The target was a DUF4258 domain-containing protein from the Parcubacteria group, possibly one domain of a longer chain. Its site was a sheet face of hydrophobic and acidic side chains, bordered by a helix carrying histidine and arginines.

Target sequence: MIIFTNHALKRMRERKVSRAQVLETIKNPEIEIVEDGNIKLARRGFAGKSLEVAIENGGNKTIVITLYWL

Starting 94-residue minibinder: QQPRLSPEESEESVRRLRELFGLVHARFAAGLRSPEDQRLAERLARHYGRAQAYGVEDPAVEEAARAFVASLSPEEARRFERRVDVYAYDFENQ

Co-folded model of the target and the binder:
Amino acid sequence: MIIFTNHALKRMRERKVSRAQVLETIKNPEIEIVEDGNIKLARRGFAGKSLEVAIENGGNKTIVITLYWL
Amino acid sequence: QQPRLSPEESEESVRRLRELFGLVHARFAAGLRSPEDQRLAERLARHYGRAQAYGVEDPAVEEAARAFVASLSPEEARRFERRVDVYAYDFENQ
Repeated sequence: MIIFTNHALKRMRERKVSRAQVLETIKNPEIEIVEDGNIKLARRGFAGKSLEVAIENGGNKTIVITLYWL
Repeated sequence: QQPRLSPEESEESVRRLRELFGLVHARFAAGLRSPEDQRLAERLARHYGRAQAYGVEDPAVEEAARAFVASLSPEEARRFERRVDVYAYDFENQ
């Protein structure tokens, strides 16, 4: 189950990132980077630019914290 | 979740944020990136994330944040903003 934080939803609006792009990046990442704590960065390319999504995995939940274009 | 801040707590939060943004921005503009400078930037991110979680808003803080972020390399800006968002999430879920 994937949950979007209020901050993630705000960043999606500000940065013109669709829900589909976020979900594709989480489900089919091209690169994964382990960050501090339980935070993982998932990265995937879309039409010549890369999306990076910061997530926290907890049990059966994946929490989308923030995202940005590289 | 989060308890509301009193007016006094909100004012102190704003004052501290303006101070920290000014301090970190000045040091980074001087090219300083020591471990201590990075820890100070992390403290700033934590305080700003906390302010976002509690709904503290101030035009001068937002302008300082915008100016600071604009002065960073793209990678530094992404990292700083990511750290703020992670802290805000953590405070919202205490």

Binding was never measured; all structures and outcomes came from structure prediction. The binder met the site through its fourth helix, from Arg78 to Glu92. Below, residues numbered above 70 belong to the binder, as do all substitutions; other residues belong to the target unless stated.

## Round 1

Following Q52V and R79Q, the binder was predicted to bind about as tightly as the starting design, which remained the current lead. Binder position 52, in the second helix, only grazed the target either way. Gln79 gave up the salt bridge to Glu35, and Arg82 lost its bridge to Glu52, suggesting that neither pairing was essential.

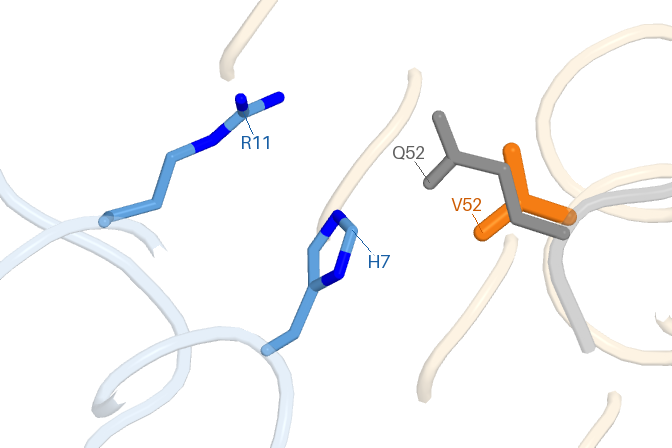
Q52V near target His7 and Arg11, with the old side chain gray, the new one orange and target residues blue. Dashes in these pictures mark polar contacts in a single prediction; some don't hold up in repeat predictions, and the text doesn't count them.

## Round 2

R82I was annotated as affinity-reducing in the prediction. Arg82 had paired with Glu35 and Glu52, lain against Leu41, Ala54, Thr66 and Tyr68, and hydrogen-bonded to Tyr68. The variant could not be placed reliably, perhaps because short, branched isoleucine lacked the reach for this surface.

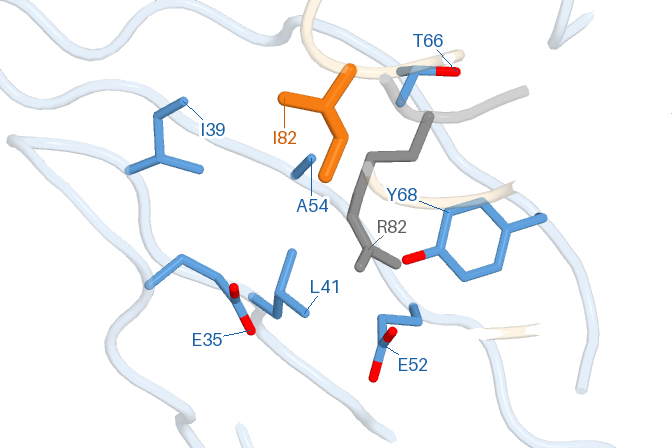
R82I with target Glu35, Leu41, Glu52 and Tyr68.

## Round 3

The R78K, R79M and Y89W substitutions greatly reduced predicted affinity and left the binding mode uncertain. Arg78 had rested on Tyr68 and Leu70, and Arg79 had paired with Glu35. Tyr89 had covered Thr5, Ile63 and Ile65 while hydrogen-bonding to Glu56. Tryptophan is bulkier and lacks that hydroxyl, though its share of the loss was not isolated.

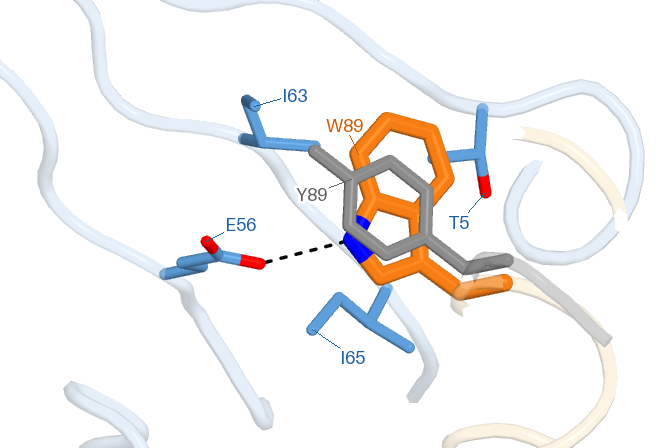
Y89W with target Thr5, Glu56, Ile63 and Ile65.

## Round 4

R78H, E81D and R82Q on the target: a probable impairment of modelled binding. No dependable complex emerged. All three side chains became shorter, plausibly drawing position 78 away from Tyr68 and Leu70, position 81 from its salt bridge with Arg15, and position 82 from the sheet.

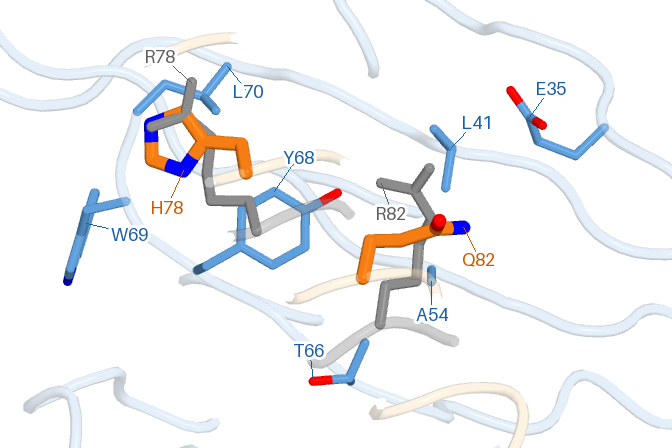
R82Q and R78H with target Glu35, Leu41, Tyr68 and Leu70.

## Round 5

The A41L variant was predicted to bind about as well as the current lead and was not kept. Neither side chain at this position in the binder's second helix engaged the target consistently. The Arg79 bridge to Glu35 disappeared, again at no evident cost.

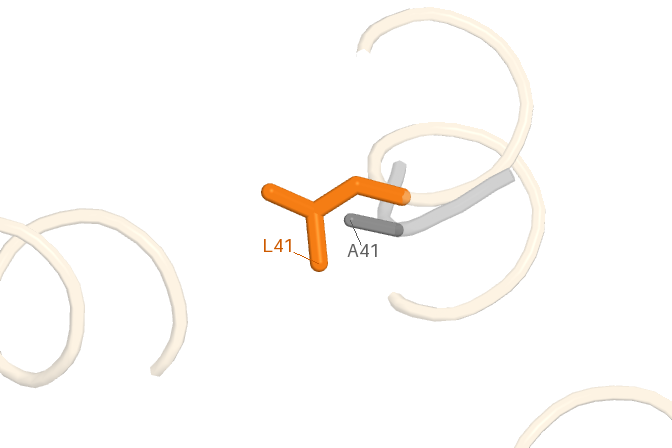
A41L, with no target residue close enough to draw.

## Round 6

Owing to E81Y, R82A and V86I, the complex weakened in the model, and its arrangement became uncertain. Tyrosine removed the charge that had paired with Arg15, and alanine removed most of the side chain spanning Leu41 and Tyr68. Val86 had only brushed Ile65. Lost packing at 82 was a plausible cause, though not tested separately.

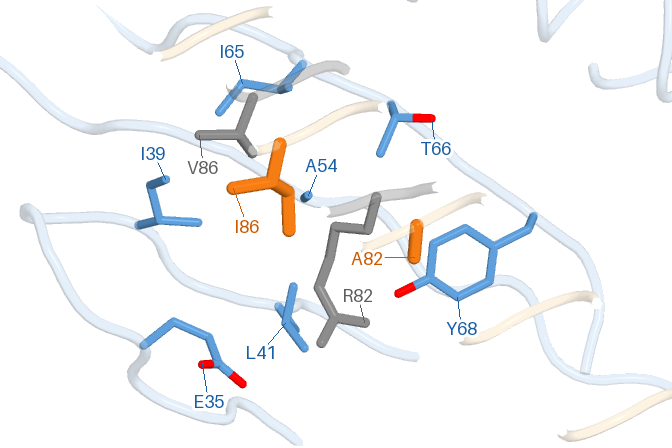
R82A and V86I with target Ile39, Leu41, Ile65 and Tyr68.

## Round 7

Following R82M and R83K, the binder was predicted to bind far more tightly and became the current lead. Met82 kept contact with Leu41 and Tyr68 without arginine's salt bridges or hydrogen bond. Lys83 formed a salt bridge with Asp36, which Arg83 had only skimmed, and Tyr89 settled against Glu56. Flexible, unbranched methionine may have covered the hydrophobic patch without the cost of burying a charge, although the two substitutions shared the credit.

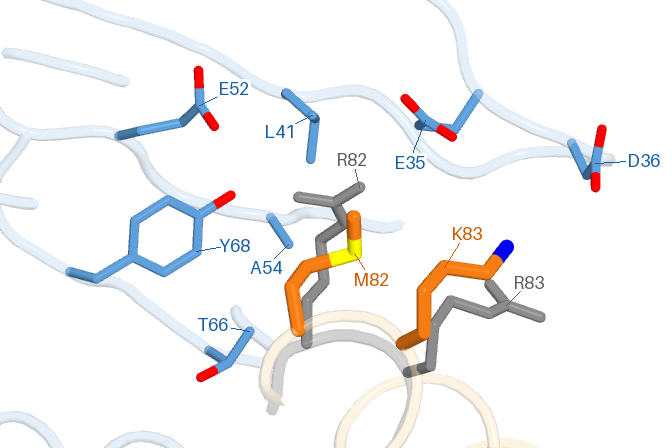
R82M and R83K with target Glu35, Asp36, Leu41 and Tyr68.

## Round 8

R78Q, V86A and Y89R were annotated as strongly affinity-reducing in the prediction, with no reliable placement. Val86 in the current lead had sat against Ile39, which alanine would struggle to reach. Arginine at 89 replaced the ring over Ile63 and Ile65 with a charged chain, and glutamine offered Tyr68 and Leu70 less surface. Lost packing probably contributed.

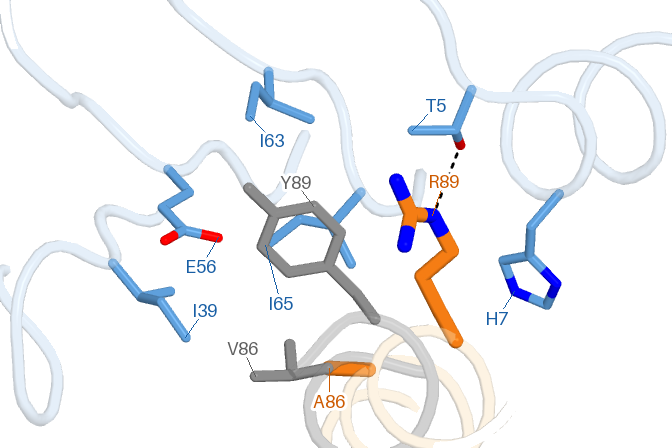
Y89R and V86A with target Ile39, Glu56, Ile63 and Ile65.

## Round 9

The M82P, D85E and A88K substitutions sharply reduced predicted affinity, leaving no trustworthy complex. Proline lacks a backbone amide hydrogen and probably distorted the helix over Leu41 and Tyr68. Asp85 had paired with Arg11 and hydrogen-bonded to Thr66, a geometry that longer glutamate might have overshot. Ala88 had no lasting contact in the current lead.

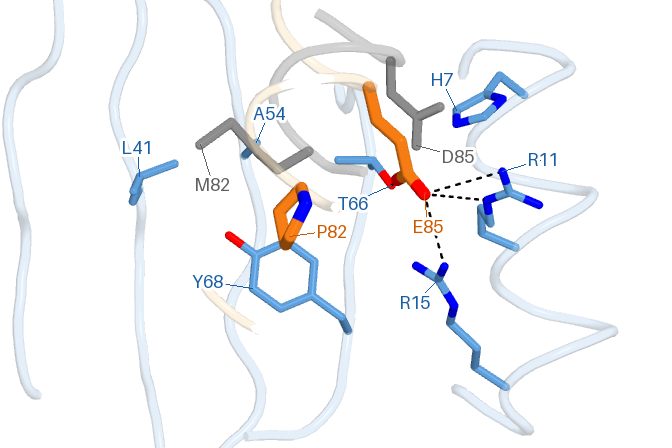
D85E and M82P with target Arg11, Leu41, Thr66 and Tyr68.

## Round 10

R78M, M82W and E92M on the target: a probable large impairment of modelled binding. The variant's placement was unresolved. Rigid tryptophan may have been too bulky for methionine's place by Leu41 and Tyr68, while the neighbouring Arg78 contact with Tyr68 and Leu70 was also altered. Glu92 had no persistent partner to lose.

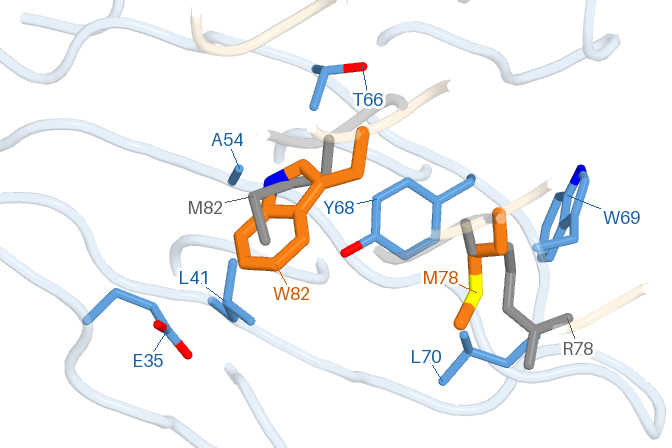
M82W and R78M with target Leu41, Tyr68 and Leu70.

## Round 11

The Q52T, D85P and Y89F variant was predicted to bind far less avidly than the current lead, and it docked differently. Pro85 lay against His7, without aspartate's links to Arg11 and Thr66. Phe89 lost tyrosine's whole contact patch, and binder Thr52 merely grazed His7. The shift could have reflected lost hydrogen bonds, a proline-distorted helix, or both.

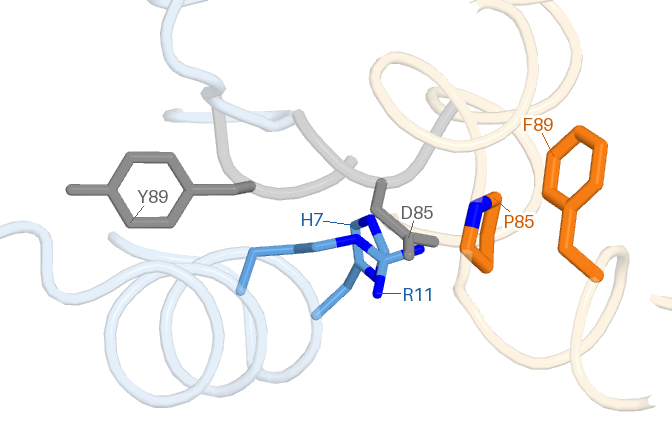
D85P and Y89F with target His7 and Arg11, the old binder laid onto the new pose.

## Round 12

Owing to E92R, the complex strengthened in the model, and this variant became the current lead. Neither glutamate nor arginine held a stable target contact at this end of the helix, so the contacts did not explain the gain.

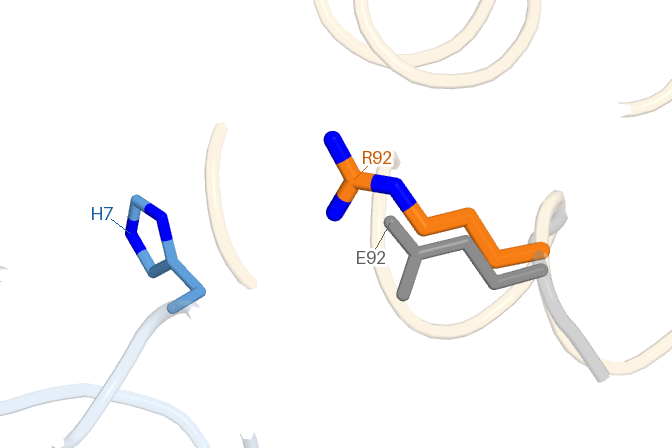
E92R near target His7.

## Round 13

Following K83R, D90W and R92E, the binder was predicted to bind more tightly and took over as the current lead. Asp90 had sat close to the like-charged Glu56, whereas Trp90 lay across Asp36, Gly37 and Ile39. Arg83 bridged Glu35 and Asp36, where lysine had by then reached only Glu35, and Glu92 remained unengaged. Binder Glu42 no longer crowded Asp36, and Glu81 lost its bridge to Arg15. Trading repulsion for broad aromatic packing was a likely source of the gain, though not isolated.

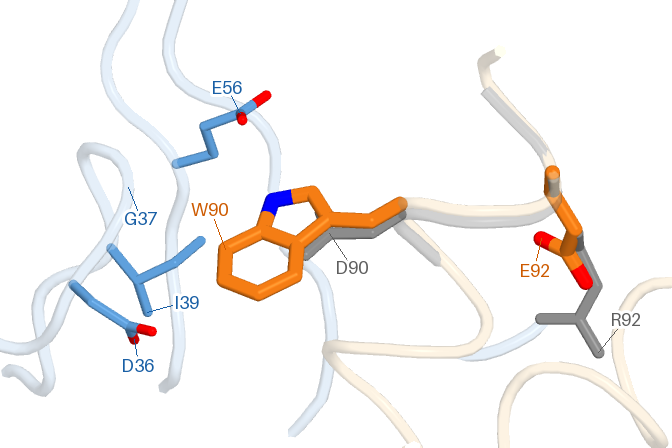
D90W and R92E with target Asp36, Gly37, Ile39 and Glu56.

## Round 14

R78L, R83K and V86I were annotated as affinity-reducing in the prediction. Each new side chain kept its predecessor's partners: Tyr68 and Leu70 for Leu78, Glu35 and Asp36 for Lys83, and Ile39 for Ile86. Glu81 regained its bridge to Arg15, while Trp90 slipped off Gly37. That slip hinted at a poorer fit, but the contacts explained little else.

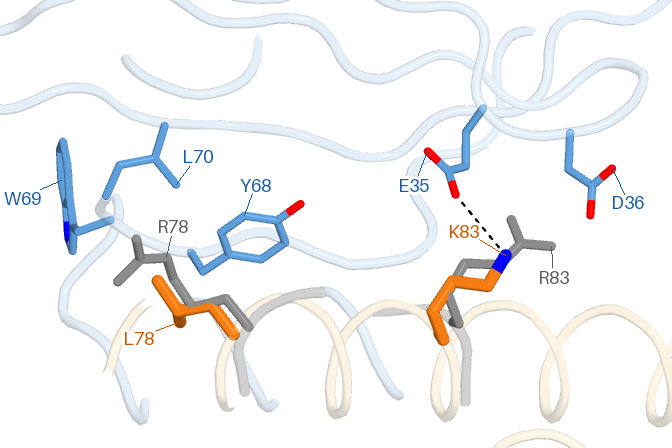
R78L and R83K with target Glu35, Asp36, Tyr68 and Leu70.

## Round 15

The M82R and W90Y substitutions reduced predicted affinity. Arg82 recovered its original network, including salt bridges to Glu35 and Glu52, and Glu81 paired with Arg15. Tyr90, however, only skimmed Ile39 and Glu56. The extra salt bridges apparently could not make up for giving up methionine and the broader tryptophan ring together.

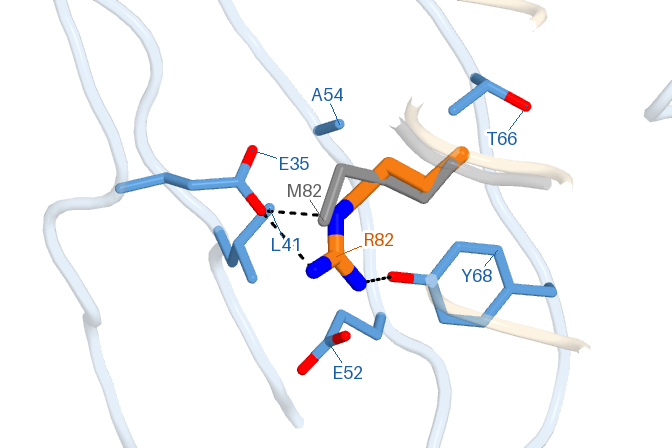
M82R with target Glu35, Leu41, Glu52 and Tyr68.

## Round 16

E81A, M82S and D85L on the target: a probable severe impairment of modelled binding. No credible arrangement was found. Glu81 had scarcely reached Arg15, so the other changes seemed likelier causes. Serine was probably too small to cover Leu41 and Tyr68, and leucine could not reproduce Asp85's hydrogen bonds to His7 and Thr66 or its bridge to Arg11.

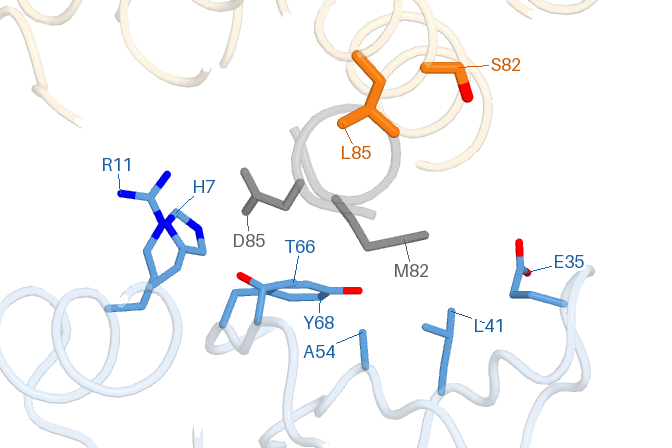
D85L and M82S with target His7, Arg11, Leu41 and Tyr68, the variant laid onto the earlier design's pose.

## Round 17

The R78Y, R79L and D85V variant was predicted to bind much less avidly than the current lead, with its position in doubt. The arginine contacts with Tyr68, Leu70 and Glu35 were all at stake. Since the Arg79 bridge had seemed dispensable earlier, suspicion fell on position 78 and on nonpolar valine facing His7, Arg11 and Thr66.

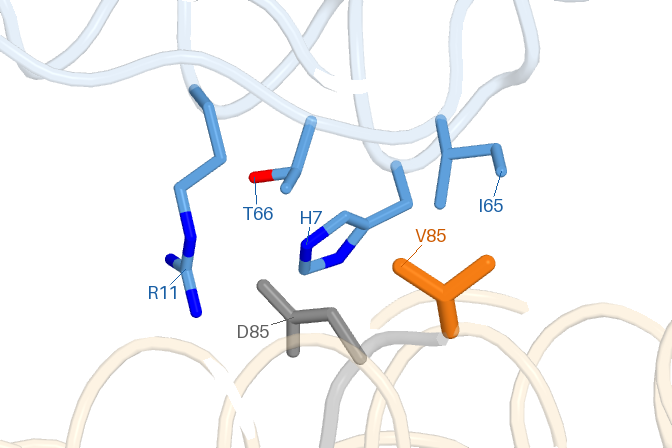
D85V with target His7, Arg11, Ile65 and Thr66.

## Round 18

Owing to E81Q, D85R and V86R, the complex weakened greatly in the model and had no well-defined arrangement. Glu81's contact had been marginal. Arginine at 85 would be expected to repel Arg11, and at 86 it put a large charged group where valine had met Ile39.

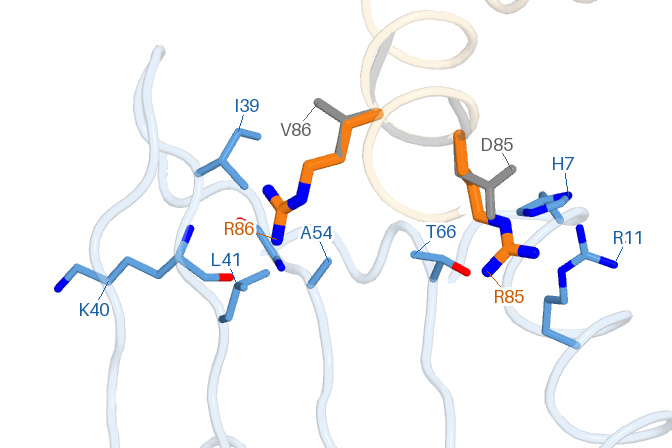
D85R and V86R with target His7, Arg11, Ile39 and Thr66, the variant laid onto the earlier design's pose.

## The final design

The design from round 13 was the best overall, with a confidently modelled interface and far better predicted binding than the start. Positions 83 and 92 had reverted, leaving R82M and D90W as the only differences.

Final sequence: QQPRLSPEESEESVRRLRELFGLVHARFAAGLRSPEDQRLAERLARHYGRAQAYGVEDPAVEEAARAFVASLSPEEARRFEMRVDVYAYWFENQ

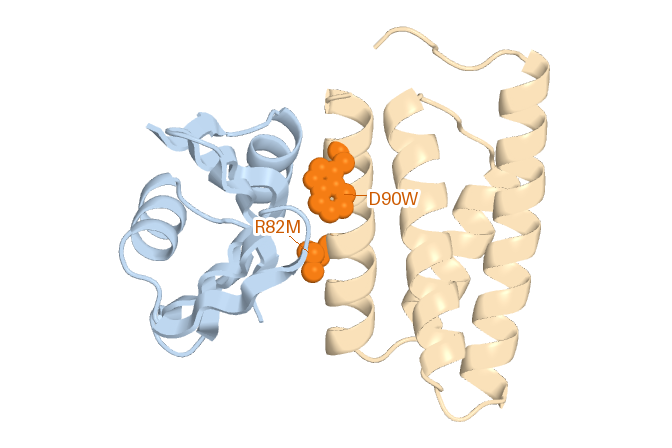
The final complex, with the target pale blue, the binder pale orange and side chains that differ from the start as orange spheres.

The predictions favored one helix laid across the sheet, with flexible, hydrophobic Met82 over Leu41 and Tyr68, compact Val86 against Ile39, and broad Trp90 across Asp36, Gly37 and Ile39. They also favored a short acid at 85 facing His7, Arg11 and Thr66, and tyrosine at 89 covering Thr5, Ile63 and Ile65 while hydrogen-bonding to Glu56. Arg78 lay over Tyr68 and Leu70, and a positive charge at 83 matched Glu35 and Asp36. Salt bridges from 79 and 81 appeared less important.

Every variant that replaced Arg78, Asp85, Val86 or Tyr89 fared worse, although always alongside other substitutions. The predictions likewise argued against small, branched or very bulky residues at 82, proline within the binding helix, and an acid at 90 beside Glu56.